Review of a minibinder against a Bacillota acetyltransferase

The starting design is a 73-residue minibinder with three helices, docked on an acetyltransferase of the isoleucine patch superfamily from Bacillota. None of the designs here has been made or assayed, and all structures and outcomes are computed.

Target sequence: MNKMFRLLVQLYGDLRWLWLNGIVNKIPFWPIRWLFYIMCGMKIGKNSRIGIRTTIIYPKNIKIGSGVIINEDCYLDGRGGLDIGDNTSISIYSKIVTASHSKSSETFEYHSNKTHIGQNVWIGIGAIILDDSYIEDECVISAGSVFKGKSEKGYVYAGNPAVIVNERKLVKKYTLKRNSLII

Starting design: MTKAEQYFEEMLEVDEESKNYSPDSPEFAALMRRFVRAATRFMGKSDDRVDELAAELIEVRKEEAALAAGDSN

A model of the two together, with the target as the first chain:
């Protein structure tokens, strides 16, 4: 394999990123964005929506369940793998990260780890979900929080680092309507 | 005009024309197939999945229409 082929493969990846995040994610009609995301390998369940200007990285490693509402201007990182369960709501400006660098390494080496977000989770405005996170069903990650690790089902997390601050006490599981709390 | 520009223009034209038909109509289904085919060729991919993706796109367009109708209330 020669350097030319490796350079062309690298260029292709850069152009695909620019296409998705420079053009596609700004198209104001969800069915068109949906089509291009699916054609890039993303899995998206029925009645789900990804808001305009949301950044998508490695869509082929992202699986989104049914009834999921992801708002505008989010960041969805599939590099380490990302699963989002049914009826989960991700509010505007939230960032889901699956790749990082070692903070203790002299080489600053790259790593990626899968993140899982359960069903009926509510990710608040501007929350950050770090790599290697497992958010159990029915949790709330409060606005502006930074979460890493494994949550307990049905709790509200807040802060940086995010910790349990309350029980959610969700009486009934809901199915999201795409525009109920999202705009 | 390049082929890519022609495909993208066809996508826009088909999308606009599709607004004239019920999502349950055979005319709408034909437009969705044309739309998906144009998008597929714009992406430089084979037509293998055109029928499958067109069927899925029809359902997504119905979901969008139902949401818009609810938002009009």
């Amino acid at each position: 394999m020669n350097k030319m082929f490796r350079l062309l493969v690298q260029l292709y990846g850069d152009l695909r990123w620019l296409w998705l995040n420079g053009i596609v994610n700004k198209i104001p009609f969800w069915p068109i964005r949906w089509l291009f995301y699916i054609m890039c390998g993303m899995k998206i369940g029925k009645n789900s929506r990804i808001g305009i200007r949301t950044t998508i990285i490695y869509p082929k490693n992202i699986k989104i369940g049914s009834g999921v509402i992801i708002n505008e201007d989010c960041y969805l990182d599939g590099r380490g793998g990302l699963d989002i369960g049914d009826n989960t709501s991700i509010s505007i400006y939230s960032k889901i990260v699956t790749a990082s660098h070692s903070k203790s390494s002299e080489t600053f080496e790259y790593h990626s780890n899968k993140t899982h977000i359960g069903q009926n989770v509510w990710i608040g405005i501007g929350a950050i979900i770090l790599d290697d996170s497992y958010i159990e069903d029915e949790c709330v990650i409060s606005a502006g929080s930074v979460f890493k690790g494994k949550s307990e089902k049905g709790y509200v997390y807040a802060g940086n680092p995010a910790v349990i601050v309350n029980e959610r006490k969700l009486v009934k599981k809901y199915t999201l309507k795409r525009n109920s709390l999202i705009i | 005009m390049t082929k890519a520009e022609q495909y993208f223009e066809e996508m826009l034209e088909v999308d606009e024309e599709s607004k004239n038909y019920s999502p349950d109509s055979p005319e709408f289904a034909a437009l969705m197939r044309r739309f998906v085919r144009a998008a597929t060729r714009f992406m430089g991919k084979s037509d293998d999945r055109v029928d499958e993706l067109a069927a899925e796109l029809i359902e997504v367009r119905k979901e969008e229409a139902a949401l818009a109708a609810g938002d009009s209330n």

The binder covers a largely hydrophobic, helical face of the target. Its Met11 in helix 1, Phe35, Val36, Ala39, Phe42 and Met43 in helix 2, and Lys45 in the next loop lie over target Trp19, Ile32, Leu35, Phe36 and Met39. In helix 3, Leu53 meets target Leu35, while Glu56, Leu57, Val60 and Arg61 gather around target Pro31 and Trp34. Farther along, the interface turns polar: binder Glu63 hydrogen-bonds to the backbone of target Asn47, Glu64 forms salt bridges with target Arg49 and Arg178, and Leu67 rests against target Arg178 and Asn179.

Mutant 1. F35L+A55E changes binder Phe35, which contacts target Ile32 and Leu35, and Ala55 in helix 3, which has no lasting contact. The pair is predicted to tighten binding and is carried forward. The new leucine only grazes target Leu35 and Glu55 stays clear, but binder Phe8 and Asp15 now reach target Ile27 and Ile32, respectively. A smaller residue at 35 may let helix 1 settle closer, though neither substitution is tried alone.

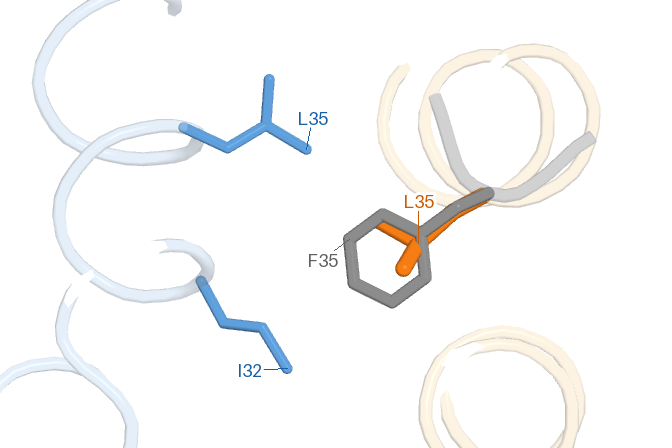
F35L beside target Ile32 and Leu35, with the old side chain gray, the new one orange and target residues blue. Each close-up shows one of several predicted models, with close polar atoms joined by dashes; the discussion ignores those that don't recur across predictions.

Mutant 2. V36E replaces a helix 2 valine that sits against target Leu35. Versus the best design so far, this mutant is predicted to be a much weaker binder, and it is dropped. It has no reliable bound structure. The likely cause is the cost of stripping water from a carboxylate to press it against a leucine.

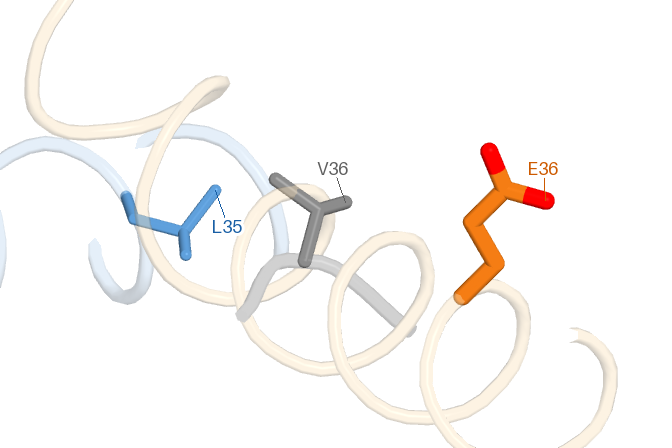
V36E overlaid on the earlier design's pose, with target Leu35.

Mutant 3. E56Q removes the charge from a helix 3 residue lying against target Trp34. Applied to the best design so far, it favors binding in the model and is kept. Gln56 touches the same tryptophan, so the contacts alone do not explain the gain. A neutral amide may be easier than an acid to shield from water beside the indole ring.

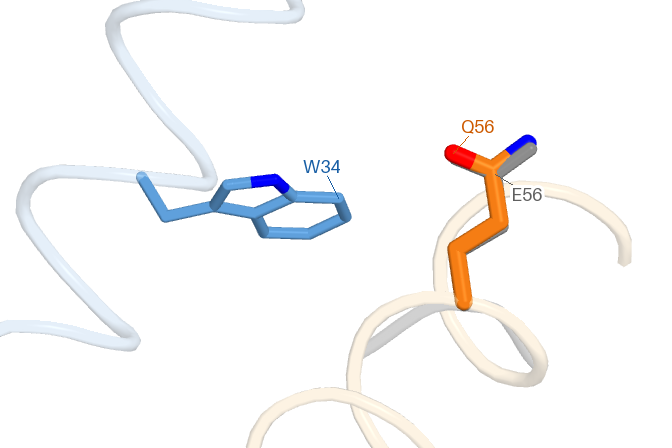
E56Q next to target Trp34.

Mutant 4. E63W+D71S alters binder Glu63, which touches target Lys46 and hydrogen-bonds to the Asn47 backbone, and Asp71 in the tail, which brushes target Asn179. Predicted affinity comes out behind the best design so far, and neither is kept. Trp63 still meets Asn47 but loses the hydrogen bond and the Lys46 contact, while Ser71 remains peripheral. The missing bond is a plausible cause, although the two effects cannot be separated.

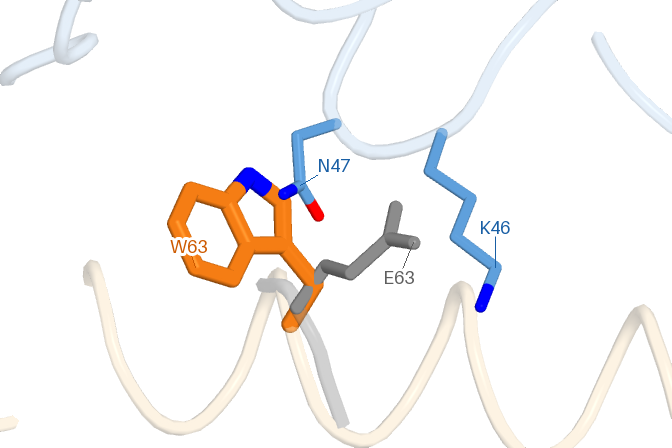
E63W with target Lys46 and Asn47.

Mutant 5. K45E reverses the charge of the binder loop residue that leans on target Met39. With it in place, the modelled binder roughly matches the best design so far, and lysine stays. Glu45 gives up Met39 for a salt bridge with target Arg16. The new ion pair probably just repays the lost packing.

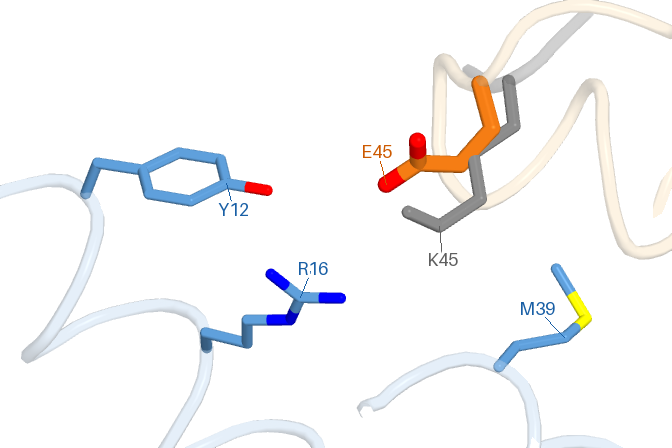
K45E among target Tyr12, Arg16 and Met39.

Mutant 6. D15L replaces the helix 1 aspartate that now contacts target Ile32. For predicted binding it is beneficial, and it joins the design. Leu15 touches both Phe29 and Ile32 of the target, and binder Leu35 also picks up Ile32. Leucine is close to aspartate in shape but nonpolar, which presumably suits these hydrophobic neighbors better.

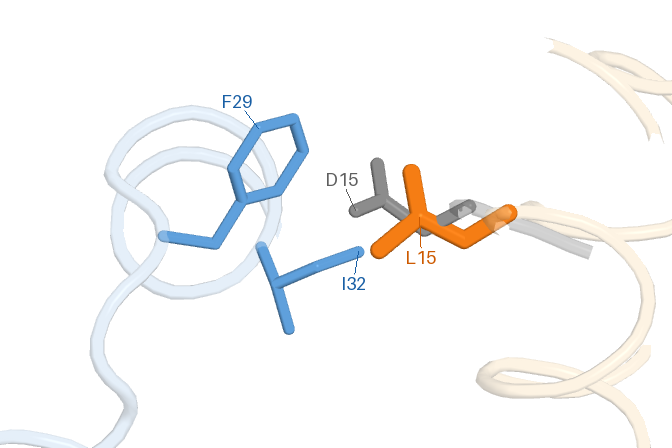
D15L beside target Phe29 and Ile32.

Mutant 7. E63M exchanges the binder glutamate bonded to the backbone of target Asn47. Built into the best design so far, it is predicted to loosen binding greatly and is discarded. The mutant cannot be placed on the target with confidence. Methionine has similar reach but no carboxylate, suggesting that the polar end of Glu63 matters.

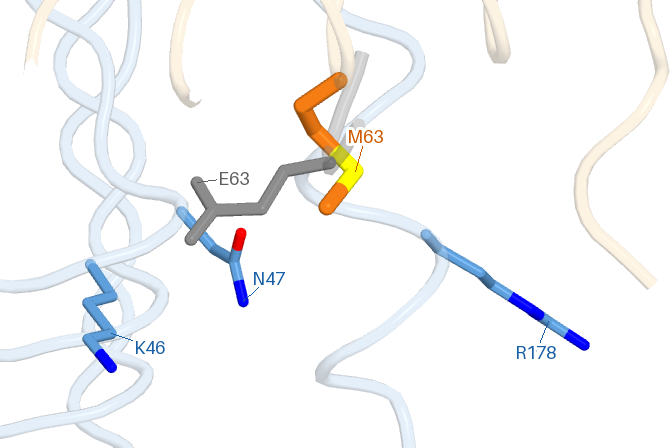
E63M with target Lys46, Asn47 and Arg178.

Mutant 8. L57I swaps the helix 3 leucine lodged against target Pro31 and Trp34 for its isomer. The mutant is expected to be a far weaker binder than the best design so far, so leucine remains. No dependable docking emerges. Since size and hydrophobicity hardly change, shape is the likely issue: isoleucine branches nearer the backbone and may fit poorly against the two rings.

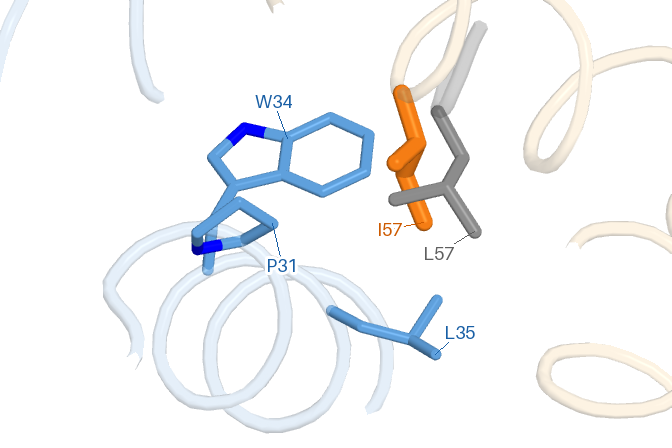
L57I near target Pro31, Trp34 and Leu35.

Mutant 9. E63Q+A68W changes two helix 3 residues, Glu63 at target Asn47 and Ala68 at target Leu181. The pair is computed to disfavor binding relative to the best design so far and is set aside. Gln63 retains the backbone hydrogen bond, but Trp68 finds no stable partner, and binder Glu64 leaves target Trp30 and Pro31. Binder Leu12 gains target Phe29. Either the lost charge or the added bulk could be unsettling the end of helix 3.

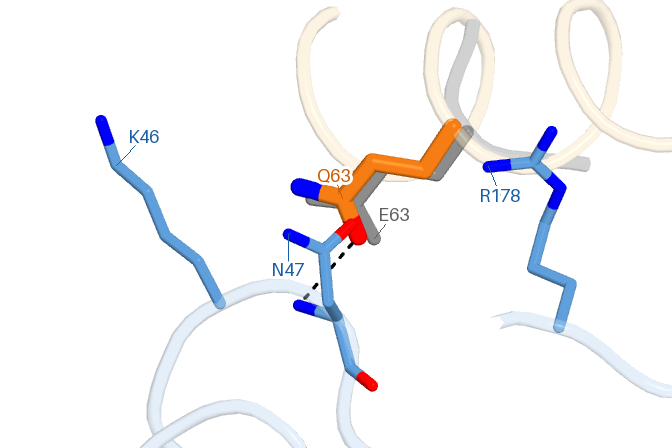
E63Q with target Lys46, Asn47 and Arg178.

Mutant 10. L57R+E63Q alters the binder's leucine at target Pro31 and Trp34 and its glutamate at target Asn47. Modelled affinity falls far behind the best design so far, and the pair is dropped. There is no trustworthy pose to inspect. A long, charged arginine in a close-fitting nonpolar site is a reasonable suspect, though E63Q may contribute.

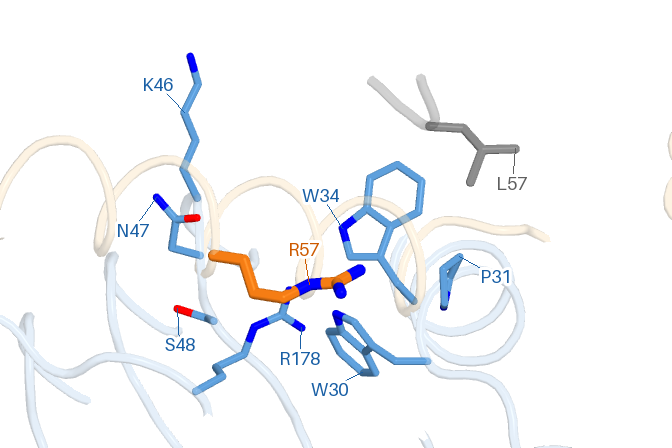
L57R overlaid on the earlier design's pose, with target residues including Pro31, Trp34 and Asn47.

Mutant 11. L57H+E63L changes the same binder positions, facing target Pro31, Trp34 and Asn47. With both in place, the binder is predicted to underperform the best design so far by a wide margin, and neither is retained. Its placement is again uncertain. Histidine is flatter and more polar than leucine, and a leucine side chain at 63 cannot hydrogen-bond, so both sites may suffer.

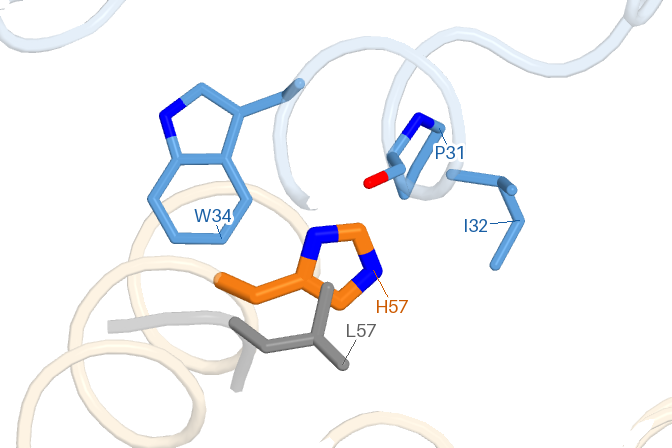
L57H overlaid on the earlier design's pose, with target Pro31, Ile32 and Trp34.

Mutant 12. L53F+L67P replaces two helix 3 leucines that contact target Leu35 and Arg178, respectively. For predicted binding the pair is very harmful, and it is rejected. Phe53 shifts to target Ile38 and Met39, Pro67 only skims target Lys177, and binder Val60 loses target Pro31. Proline may distort the helix, or the larger ring may push it out of position.

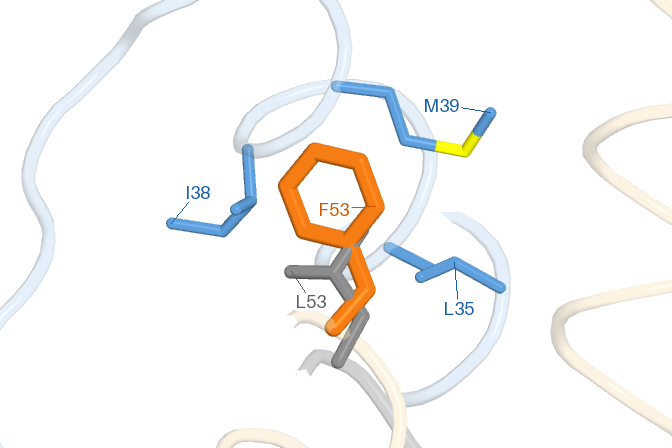
L53F among target Leu35, Ile38 and Met39.

Mutant 13. K45R+A68L changes binder Lys45, against target Met39, and Ala68, against target Leu181. Added to the best design so far, the pair is expected to loosen binding and is not kept. Arg45 hydrogen-bonds to the Met39 backbone, but Leu68 holds no contact and binder Glu64 loses target Trp30. As in mutant 9, a larger residue at 68 gives up Leu181, hinting that alanine fits better, though neither case isolates it.

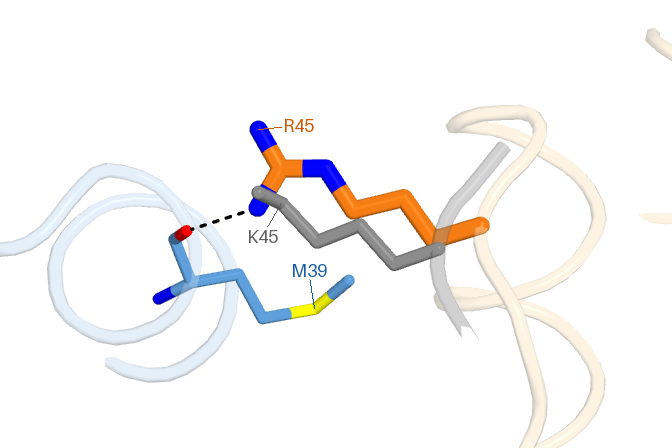
K45R beside target Met39.

Mutant 14. M43W enlarges the helix 2 methionine nestled among target Trp19, Phe36 and Met39. Versus the best design so far, the model makes this a much weaker binder, and methionine stays. Trp43 keeps all three partners and adds target Cys40, while binder Glu64 loses target Trp30. The rigid indole may wedge the surfaces apart where a flexible chain can conform.

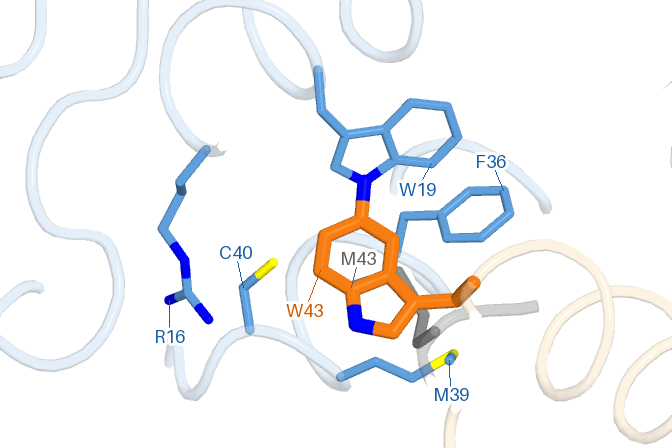
M43W with target Arg16, Trp19, Phe36, Met39 and Cys40.

Mutant 15. L67M replaces the leucine near the end of helix 3 that rests on target Arg178. Applied to the best design so far, it is about neutral for predicted binding and is not adopted. Met67 touches target Lys177 as well as Arg178, so this edge site seems to accept either nonpolar chain. Binder Leu12 gains target Phe29 and binder Leu35 loses target Ile32, shifts also seen in several poorer mutants and therefore unlikely to explain those losses.

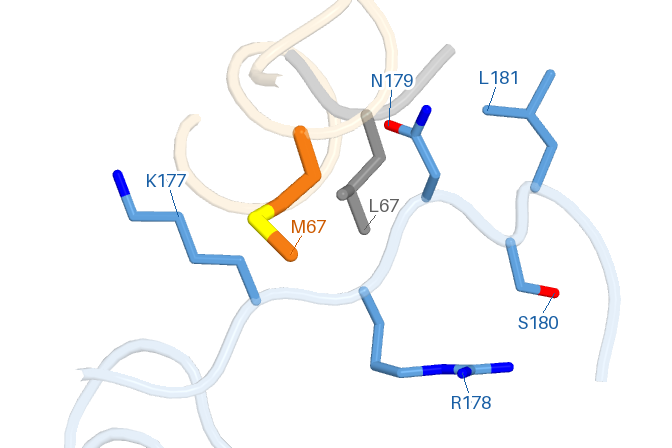
L67M alongside target Lys177 through Leu181.

Mutant 16. K45R+R61H alters binder Lys45 at target Met39 and Arg61 at target Pro31. Computed affinity comes out behind the best design so far, and both are dropped. His61 still meets Pro31. Arg45 touches Met39 and bonds to its backbone but lies close to target Arg16, and binder Ala39 and Phe42 lose target Leu35 and Phe36, respectively. Repulsion between the arginines may disturb helix 2, though the histidine could share the blame.

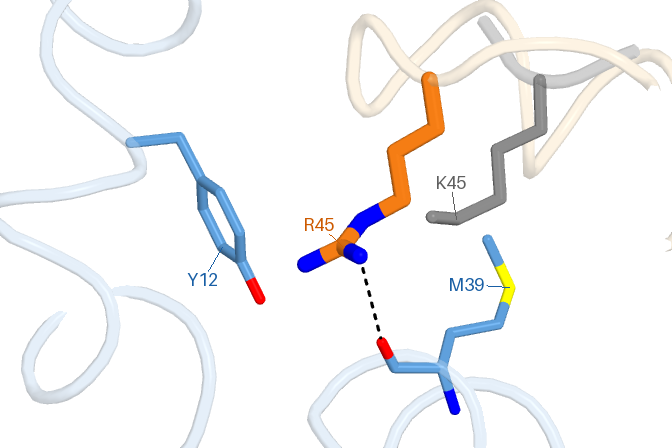
K45R with target Tyr12 and Met39.

Mutant 17. M43L+N73W changes binder Met43, among target Trp19, Phe36 and Met39, and the terminal Asn73, which has no regular partner. The mutant is predicted to fall well short of the best design so far and is discarded. Leu43 keeps the same neighbors, Trp73 stays unengaged, and binder Glu64 again loses target Trp30. The local contacts explain little. Together with M43W, the result suggests that methionine's shape matters, but N73W cannot be excluded.

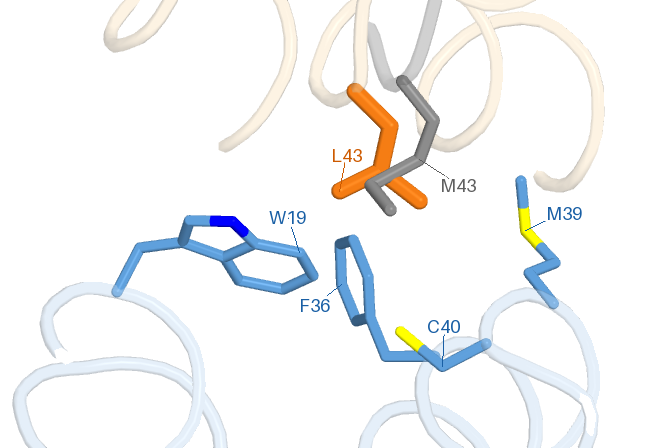
M43L with target Trp19, Phe36, Met39 and Cys40.

Mutant 18. M11F+R61M replaces binder Met11, now on target Ile32 and Phe36, and Arg61, on target Pro31. For modelled binding the pair is beneficial, and it is carried forward. Phe11 keeps both partners and Met61 adds target Phe29 to Pro31, although binder Leu15, Leu35 and Ala39 each shed a contact. An aromatic ring beside Phe36 and an uncharged chain beside Phe29 could each help, and their shares are unknown.

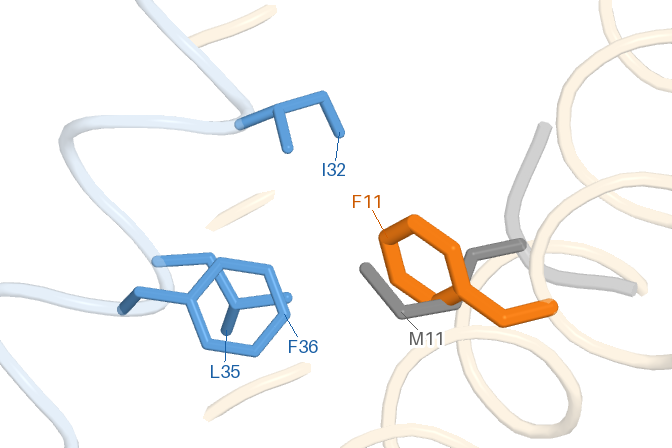
M11F near target Ile32, Leu35 and Phe36.

The best design overall is mutant 18, which carries M11F+D15L+F35L+A55E+E56Q+R61M. It is predicted to bind far better than the starting design, with a confidently modelled interface.

Final design: MTKAEQYFEEFLEVLEESKNYSPDSPEFAALMRRLVRAATRFMGKSDDRVDELAEQLIEVMKEEAALAAGDSN

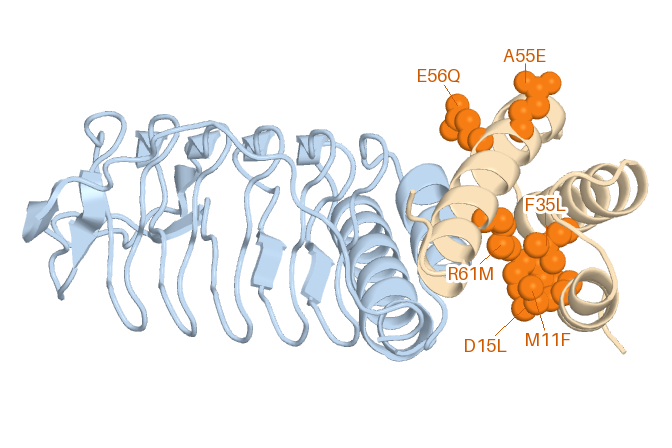
The final complex, with the target pale blue, the binder pale orange and side chains that differ from the start as orange spheres.

The predictions favor a closely fitted nonpolar core on this target: binder Met43 among target Trp19, Phe36 and Met39, binder Val36 on target Leu35, and binder Leu57 on target Pro31 and Trp34. Binder Ala39, Phe42 and Val60 complete that surface but are never varied. Around it, they favor uncharged side chains, with leucine at 15 and glutamine at 56 each helping alone. Phenylalanine at 11 with methionine at 61, and leucine at 35 with glutamate at 55, are supported only as pairs. At the target's loops, they favor keeping binder Glu63 on the Asn47 backbone, next to the unvaried Glu64 and its salt bridge to target Arg178. There is some freedom for glutamate at binder position 45 and methionine at 67.

The predictions argue against an acid at binder position 36, tryptophan at 43, even an isomer of leucine at 57, and a nonpolar residue at 63. Less certainly, they discourage arginine at 45, added bulk at 53 or 68, and proline in helix 3. Across this interface, they reward suitable shape and polarity more than extra contacts.